# Designing a helical minibinder against a cyanobacterial acyltransferase

This site asks a binder to cover exposed aromatic side chains while accommodating the acids, amides and backbone groups around them. Burying rings is generally favorable, but burying a polar group without a partner is costly. The target was an acyltransferase from Cyanophyceae, possibly a single domain of it, and the binder was a three-helix protein of 69 residues.

Target sequence: MFSKRRSNLDCRRVRRRTLLNLAENVYCGRNVYIGAYQPISIGQNSLIGAYSYLISGNHPFSDIAVPIRLQGYEGSPITIGSDAWLGCQVVVLPGVTIGDGAVIAAGAVVNKNVPAYEVWGGVPAKKSAIEEKFEFEDWFYFNC

Starting binder: HKTKEEKKKQFRAEMEKQGLNPDSLAKYFRFLRRLREDPGGEDSEEKKREVREFRQKMMKAMKAFEEAH

Folding the sequences together gives this model.
């Protein structure tokens, strides 16, 4: 069990925290939302950029107009490997595995598995050649 | 209150404080590519360590930037 003062790094907006497994040295930027309707795990040294949204299941129950749908909750686990880097405003959808060392460009919507050490971006996220064109000045846009 | 341009300058300053620059960024992506192409290669553990070190510096810069804002 890792120390709460180091490893939790204030993943501030977590639903169903008992289903969230954070390894050591995970950093979540401001306003990251984690809806762990199914298990979500994040490997050591991974970075989740500000305003990113991880959701492993159905929409929040705050929409009371559809409470009958509560009995049909669906979802699939999210697994993020070690040393992954997700930029700001990334959305990770249910059932996605993001491999060790993978990089997800800011603003991407990840709806498929991302292999280890690959760089993906866009909506929906796809393998990207951004690493060949990545300027140092673009870091702000990656991390917000 | 701060403009987008002012925030970009401050973020760049935090990155540079950690020793991050165009050369270290290029090395980082080069090592990612090498690890994709040869994940069990002879120097794979060294490359993984370098990727981790880069990421730790970036996380430190991001934390400092967000604490200032």
């Amino acid at each position: 069990m890792f120390s709460k003062r180091r490893s939790n790094l204030d993943c501030r907006r977590v639903r169903r925290r008992t289903l969230l497994n954070l390894a050591e040295n995970v950093y979540c930027g401001r306003n990251v939302y984690i809806g762990a309707y199914q298990p979500i795990s994040i490997g050591q040294n991974s970075l989740i950029g500000a305003y990113s949204y991880l959701i492993s299941g159905n929409h929040p129950f705050s929409d009371i107009a559809v409470p009958i749908r509560l009995q049909g909750y669906e979802g699939s686990p999210i697994t993020i490997g070690s040393d992954a880097w997700l930029g700001c405003q990334v959305v990770v959808l249910p059932g996605v595995t993001i491999g060790d060392g993978a990089v997800i460009a800011a603003g991407a919507v990840v709806n498929k598995n991302v292999p280890a050490y690959e760089v993906w971006g866009g909506v929906p996220a796809k393998k990207s050649a951004i690493e060949e064109k990545f300027e140092f000045e673009d870091w702000f846009y990656f991390n917000c | 209150h701060k403009t987008k341009e002012e925030k970009k300058k401050q973020f760049r300053a935090e990155m540079e404080k950690q020793g991050l620059n165009p050369d270290s960024l290029a090395k980082y992506f080069r090592f990612l590519r090498r690890l994709r192409e040869d994940p069990g290669g002879e120097d794979s553990e060294e490359k993984k360590r370098e990727v981790r070190e880069f990421r730790q510096k970036m996380m430190k810069a991001m934390k400092a930037f967000e604490e200032a804002h």

All structures and binding effects here were computed, and none was measured. Substitutions always refer to the binder, and each design was built on and compared with the best design so far.

## Design 1: M15F and M62Q

Binder Met15, in helix 1, rested on target Phe136, while Met62, in helix 3, lay against target Tyr27, Leu47 and Asn143. The pair left predicted affinity about as it was and was not kept. The new phenylalanine met target Trp139 instead, and the glutamine retained Tyr27 and Leu47, suggesting an exchange of comparable contacts.

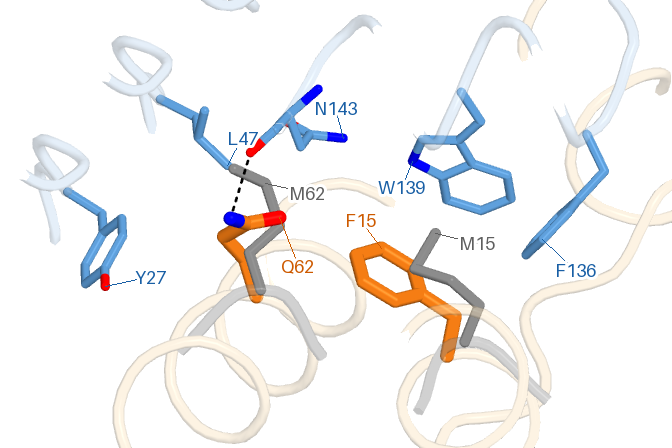
M62Q and M15F near target Tyr27, Leu47, Phe136, Trp139 and Asn143, with old side chains gray, new ones orange and target residues blue. Here and below, any dashes link polar atoms that lie close in one sampled model; a bond that most other predictions lack is treated as absent in the text.

## Design 2: L25M and K60A

In binder helix 2, Leu25 touched target Phe136 and Trp139; Lys60, in helix 3, had no lasting partner. With these substitutions, the binder was expected to bind about as tightly, and neither was retained. Methionine reached the same rings, probably serving as an equivalent hydrophobic filler, and alanine stayed clear of the target.

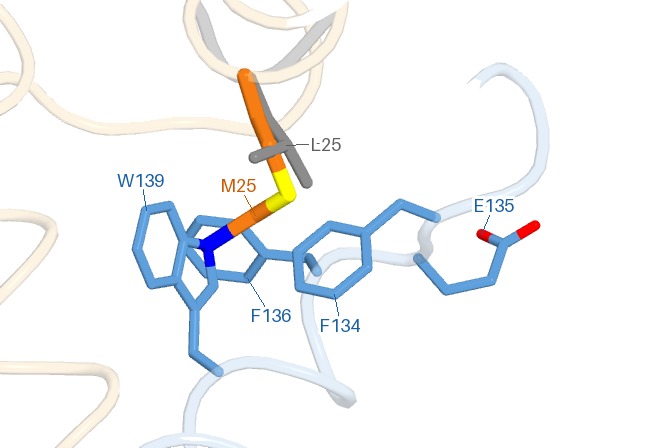
L25M beside target Phe134, Glu135, Phe136 and Trp139.

## Design 3: R36Q and M62G

Binder Arg36, in helix 2, lay against target Tyr117 and Glu118, hydrogen-bonded to the Tyr117 backbone and formed a salt bridge with Glu131. Binder Met62 covered target Tyr27, Leu47 and Asn143. The modelled complex weakened, and the starting design stayed. Glutamine preserved everything but the salt bridge, while glycine only grazed Asn143. Either the lost charge or the missing side chain could have been responsible.

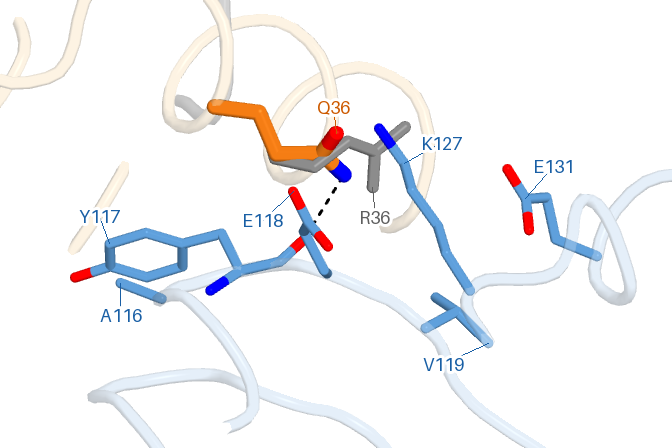
R36Q among target Ala116, Tyr117, Glu118, Val119, Lys127 and Glu131.

## Design 4: K8F and L32W

Binder Lys8, in helix 1, leaned on target Phe140 and Tyr141, and Leu32, in helix 2, on target Tyr117. The predicted effect on binding was strongly detrimental, so both substitutions were dropped. No reliable pose emerged. The larger rings may not have fitted, but there were no contacts from which to judge.

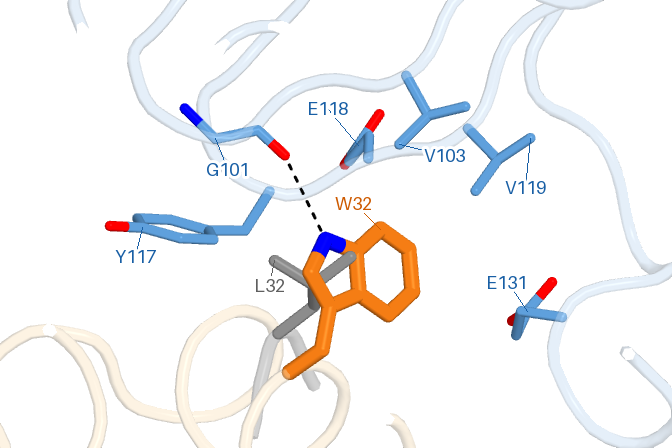
L32W near target Gly101, Val103, Tyr117, Glu118, Val119 and Glu131.

## Design 5: R12Y and K48W

Binder Arg12, in helix 1, formed a salt bridge with target Glu137, and Lys48, in helix 3, touched target Tyr117. The pair sharply reduced predicted affinity and was discarded. The binder could not be placed with confidence, leaving the cause open, although tyrosine could not have supplied arginine's charge.

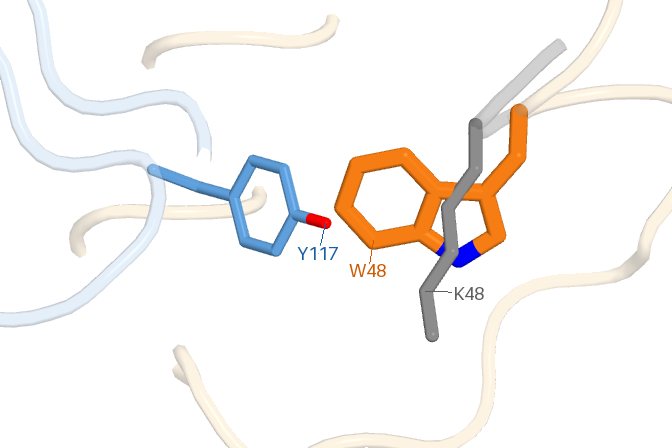
K48W beside target Tyr117, with the variant laid onto the earlier design's pose.

## Design 6: F11W, R36P, R55L and E66Y

Binder Phe11, in helix 1, contacted target Phe140, and Arg36 engaged target Tyr117, Glu118 and Glu131. In helix 3, Arg55 lay on target Asp83 and Trp85 and hydrogen-bonded to the Asp83 and Ala84 backbone; Glu66 bonded to target Tyr27 and the Arg30 backbone. This design was expected to bind far less tightly and was set aside. It gave no trustworthy pose. Proline may have disturbed helix 2, but several polar contacts were removed at once.

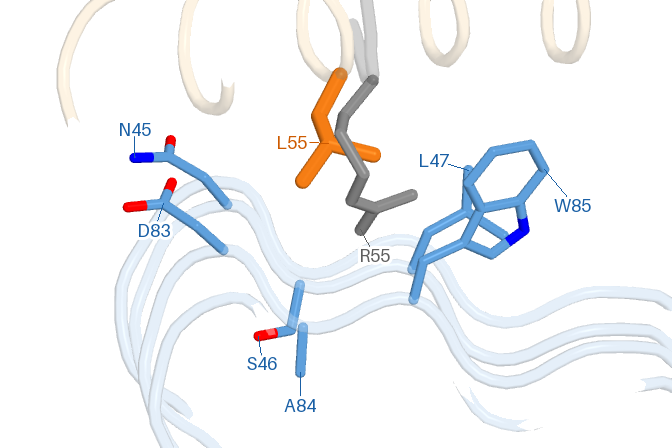
R55L near target Asn45, Ser46, Leu47, Asp83, Ala84 and Trp85.

## Design 7: M59I and E66D

In binder helix 3, Met59 sat among target Asn25, Tyr27, Asn45 and Leu47, and Glu66 hydrogen-bonded to target Tyr27 and the Arg30 backbone. Owing to this pair, the modelled complex strengthened, making this the best design so far.

Isoleucine kept methionine's partners, and aspartate kept only the Tyr27 bond. Binder Arg52 gained target Gln44, and binder Arg55 and Gln56 gained target Asn45. The shorter side chains may have let the helix settle closer, though their contributions were not separated.

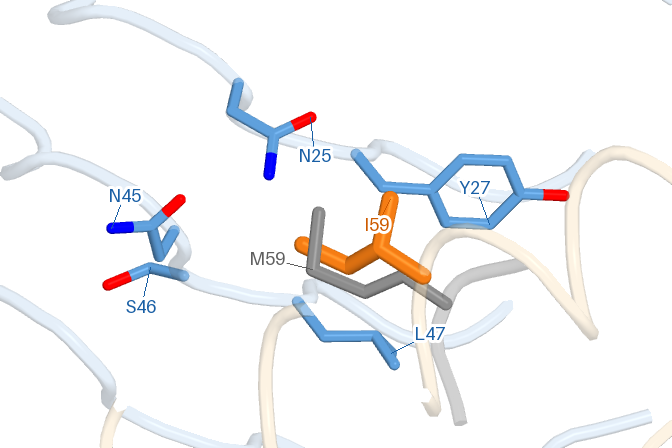
M59I among target Asn25, Tyr27, Asn45, Ser46 and Leu47.

## Design 8: K8S and I59P

Binder Lys8 now touched target Glu137, and Ile59 contacted target Asn25, Tyr27, Asn45 and Leu47. The computed effect on binding was very unfavorable, and design 7 stood. Serine touched Phe140, proline lost Asn45 and Leu47, and binder helix 2 lost contacts with target Val103, Val119 and the Tyr117 backbone. Proline lacks the amide hydrogen a helix needs, so a distortion may have spread across the interface.

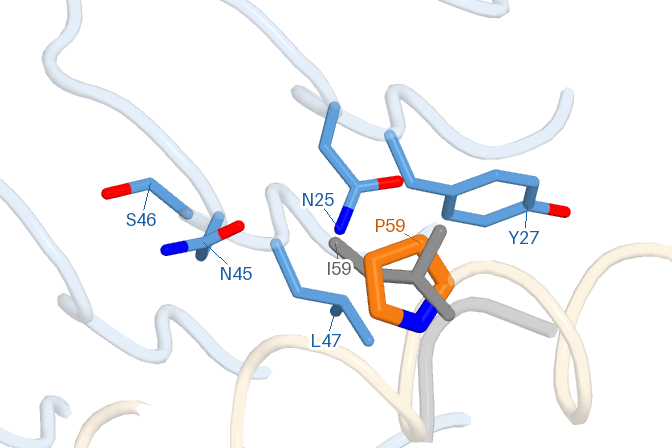
I59P among target Asn25, Tyr27, Asn45, Ser46 and Leu47.

## Design 9: F11K and P22I

Binder Phe11 lay on target Phe140 and Cys144, and Pro22, early in helix 2, on target Phe136. Predicted affinity was essentially unchanged, and the pair was not adopted. Lysine hydrogen-bonded to the backbone of target Asn143, while isoleucine found no stable partner. The new bond may have offset the lost packing.

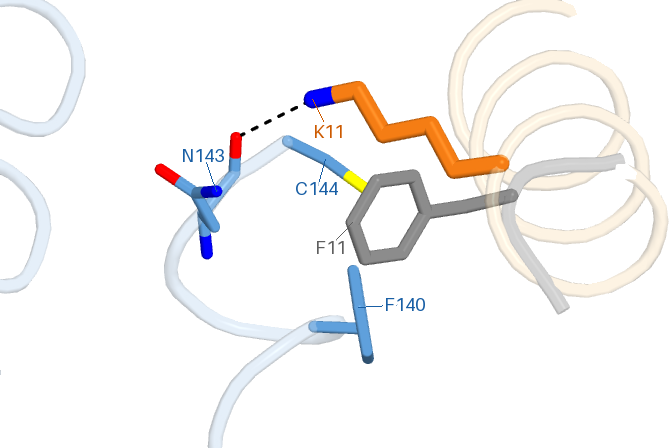
F11K near target Phe140, Asn143 and Cys144.

## Design 10: L25D, F54V, I59V and M62L

Binder Leu25 touched target Phe136 and Trp139. In helix 3, Phe54 had no regular partner, Ile59 met target Asn25, Tyr27, Asn45 and Leu47, and Met62 met target Tyr27 and Asn143. With these substitutions, the binder was expected to bind much less tightly, so none was kept.

The pose shifted. Aspartate scarcely reached Phe136, which binder Val54 now touched, and binder Val59 and Leu62 each contacted only Tyr27 and Leu47. Placing a carboxylate against aromatic rings was a plausible cause, though it was not tested alone.

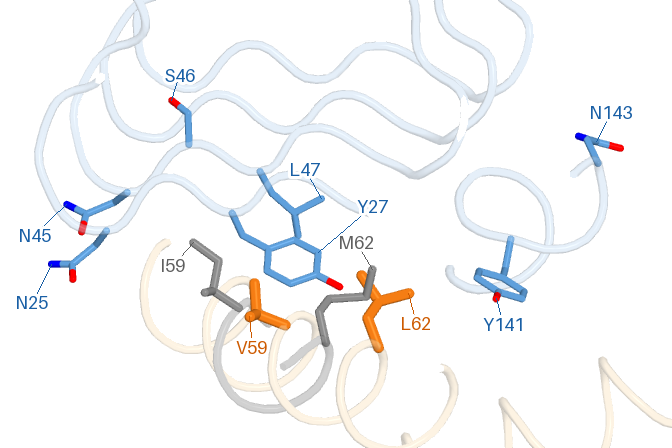
I59V and M62L near target Asn25, Tyr27, Asn45, Ser46, Leu47, Tyr141 and Asn143.

## Design 11: K4R, M15F, P22Q and M62Q

Binder Lys4, in helix 1, touched target Tyr141. Met15 only brushed target Phe136, Pro22 rested on it, and Met62 contacted target Tyr27 and Asn143. The predicted complex strengthened, and this became the best design so far.

Arginine kept Tyr141, and phenylalanine spanned Phe136 and Trp139. Binder Gln22 touched target Glu135 and hydrogen-bonded to the Phe136 backbone, while binder Gln62 contacted target Tyr27, Leu47 and Asn143, bonding to the last. Fuller ring coverage and paired amides probably helped. M15F and M62Q had been neutral together in design 1, however, so the gain may have come from the other substitutions or depended on the altered background.

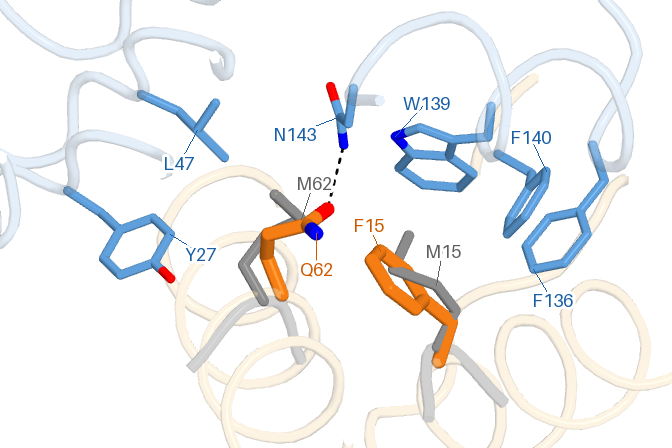
M62Q and M15F near target Tyr27, Leu47, Phe136, Trp139, Phe140 and Asn143.

## Design 12: F15K, L20Y, Q56L and Q62M

Binder Phe15 covered target Phe136 and Trp139, and Leu20, in the first loop, also touched Trp139. In helix 3, Gln56 met target Asn45, and Gln62 engaged target Tyr27, Leu47 and Asn143. The effect on modelled binding was severely detrimental, and design 11 remained.

Lysine and tyrosine touched only Phe136, leucine kept Asn45, and methionine met Tyr27 and Phe140 without the Asn143 bond. Binder Phe11 also left Trp139, so poorer coverage of that ring likely contributed.

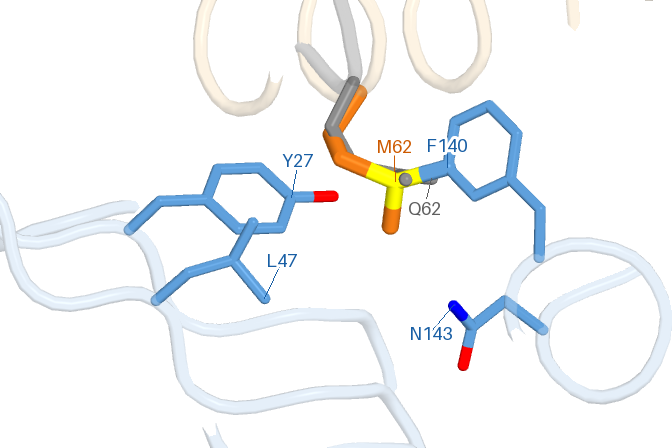
Q62M near target Tyr27, Leu47, Phe140 and Asn143.

## Design 13: R55A and H69N

Binder Arg55 lay on target Asp83 and Trp85 and hydrogen-bonded to the Ala84 backbone; the terminal His69 made no persistent contact. The pair improved predicted affinity and was carried forward in the new best design so far.

Alanine touched only Asp83, and asparagine stayed free. Binder Leu25 gained target Trp85, and binder Ile59 gained target Ser46. Removing the long arginine may have allowed closer packing worth more than its hydrogen bond, although H69N could also have contributed.

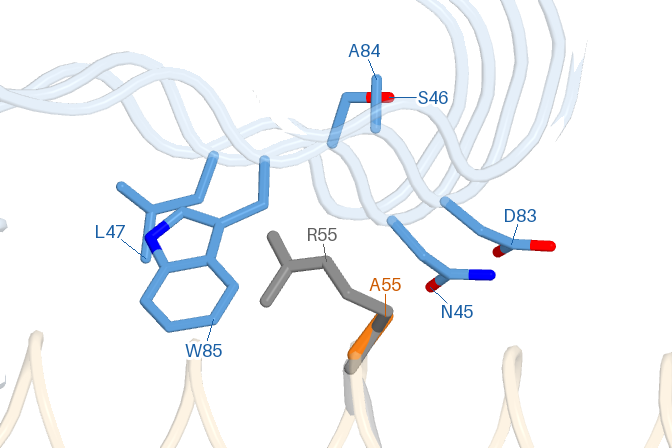
R55A near target Asn45, Ser46, Leu47, Asp83, Ala84 and Trp85.

## Design 14: R12W, F15W, A55Y and Q62K

Binder Arg12 and Phe15 touched target Phe136, with Phe15 also on Trp139. Ala55 met target Asp83, and Gln62 engaged target Tyr27, Leu47 and Asn143. With these substitutions, expected binding was far weaker, and all were dropped. No dependable pose was found, so crowding by the larger rings was only a guess.

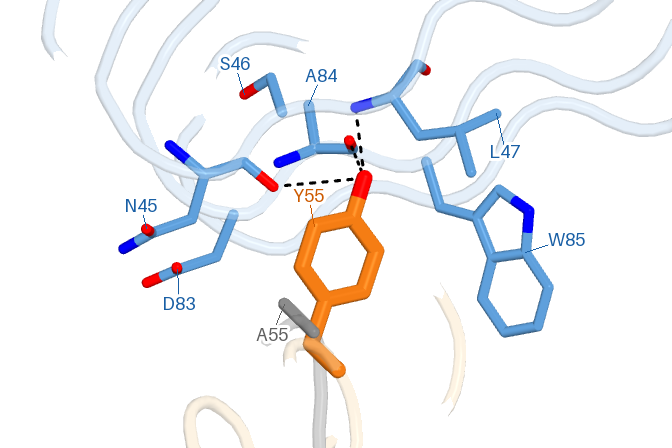
A55Y near target Asn45, Ser46, Leu47, Asp83, Ala84 and Trp85.

## Design 15: A13S, Q22L, L25M and R52S

Binder Ala13, in helix 1, had no steady partner. Gln22 engaged target Glu135 and the Phe136 backbone, and Leu25 touched target Trp85, Phe134 and Trp139. Arg52, in helix 3, contacted target Gln44 and formed a salt bridge with Asp83. The modelled complex stayed about as stable, and design 13 was retained.

Binder Ser13 remained free, leucine lay on Glu135 and Phe136, and methionine kept the same rings. Binder Ser52 hydrogen-bonded to target Asn45 and Asp83, perhaps compensating for the salt bridge.

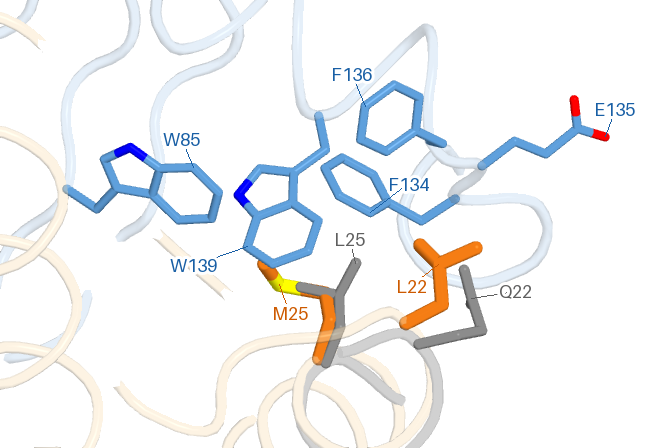
L25M and Q22L near target Trp85, Phe134, Glu135, Phe136 and Trp139.

## Design 16: L35T and F54L

Binder Leu35, in helix 2, touched target Tyr117, and Phe54 now rested on target Trp139. The predicted effect on binding was markedly unfavorable, and the pair was discarded. Threonine kept Tyr117, but leucine lost Trp139. Binder Met58 also left target Leu47, and binder Arg36 approached the like-charged target Lys127. Smaller side chains may have loosened both the interface and the binder's own core.

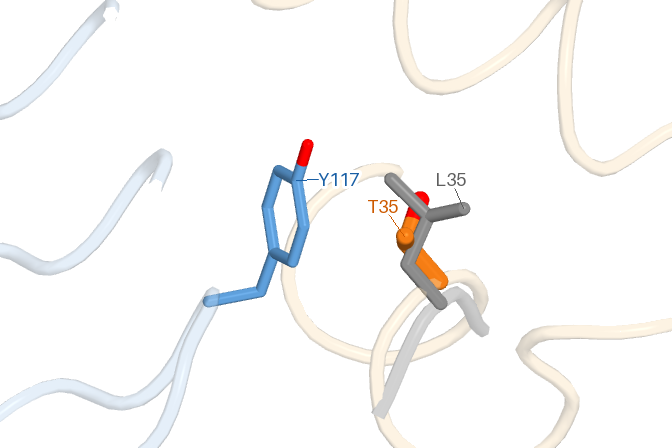
L35T beside target Tyr117.

## Design 17: F11W, F15M, Q22L and R52Y

Binder Phe11 touched target Trp139 and Phe140, and Phe15 touched target Phe136 and Trp139. Gln22 engaged target Glu135 and the Phe136 backbone, while Arg52 met target Gln44 and paired with Asp83. The substitutions greatly lowered predicted affinity and were not kept.

Tryptophan lay on Glu137 and Phe140, methionine lost steady contact, leucine just grazed Phe134, and tyrosine moved to Asn25 and Asn45. Binder Leu20 lost target Trp139 too. Q22L had been tolerated in design 15, so uncovering Trp139 and abandoning Asp83 seemed likelier causes.

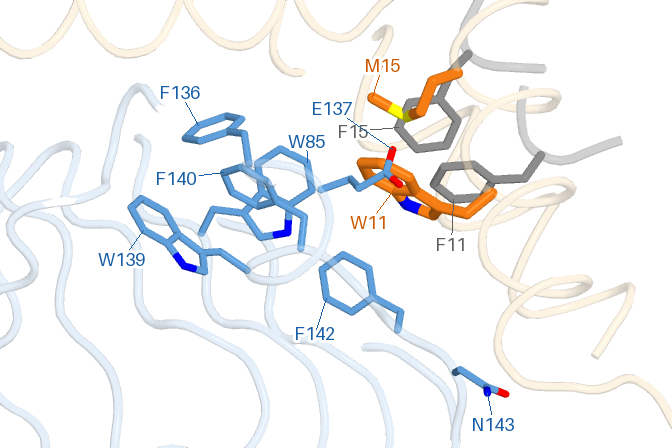
F11W and F15M near target Trp85, Phe136, Glu137, Trp139, Phe140, Phe142 and Asn143.

## The final binder

Design 13 was the best overall, carrying K4R, M15F, P22Q, R55A, M59I, M62Q, E66D and H69N. It was predicted to bind far better than the starting design, with a confidently modelled interface.

Final binder: HKTREEKKKQFRAEFEKQGLNQDSLAKYFRFLRRLREDPGGEDSEEKKREVREFAQKMIKAQKAFDEAN

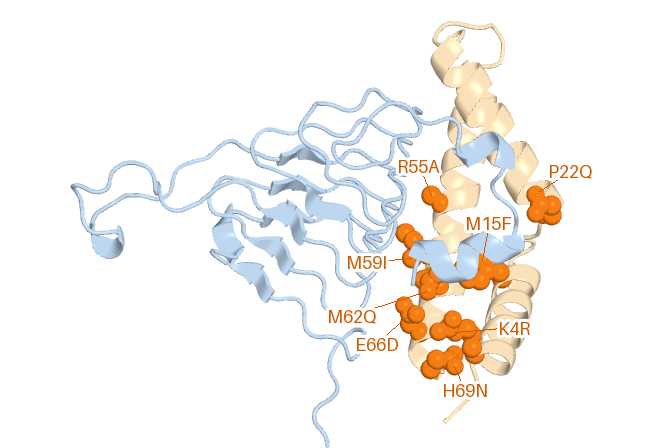
The final complex, with the target pale blue, the binder pale orange and side chains that differ from the start as orange spheres.

## What this target wants

The predictions favored hydrophobic cover for target Trp85, Phe136, Trp139 and Phe140, supplied by binder Phe11, Phe15, Leu20, Leu25, Phe54 and Met58. Methionine also served at position 25. Along helix 2, they favored retaining Tyr28 and Phe29 over target Val103 and Val119, leucines 32 and 35 against Tyr117, and Arg36 beside Glu131.

On helix 3, the favored arrangement placed arginine or possibly serine at 52 for target Asp83, alanine at 55, isoleucine at 59 against target Tyr27 and Leu47, glutamine at 62 for Asn143, and aspartate at 66 for Tyr27.

The predictions disfavored designs with mid-interface helical prolines, aspartate at 25, glycine at 62 or reduced coverage of target Trp139, and every design that introduced tryptophan fared much worse. Because substitutions always came in groups, these preferences were firmer for combinations than for any single residue.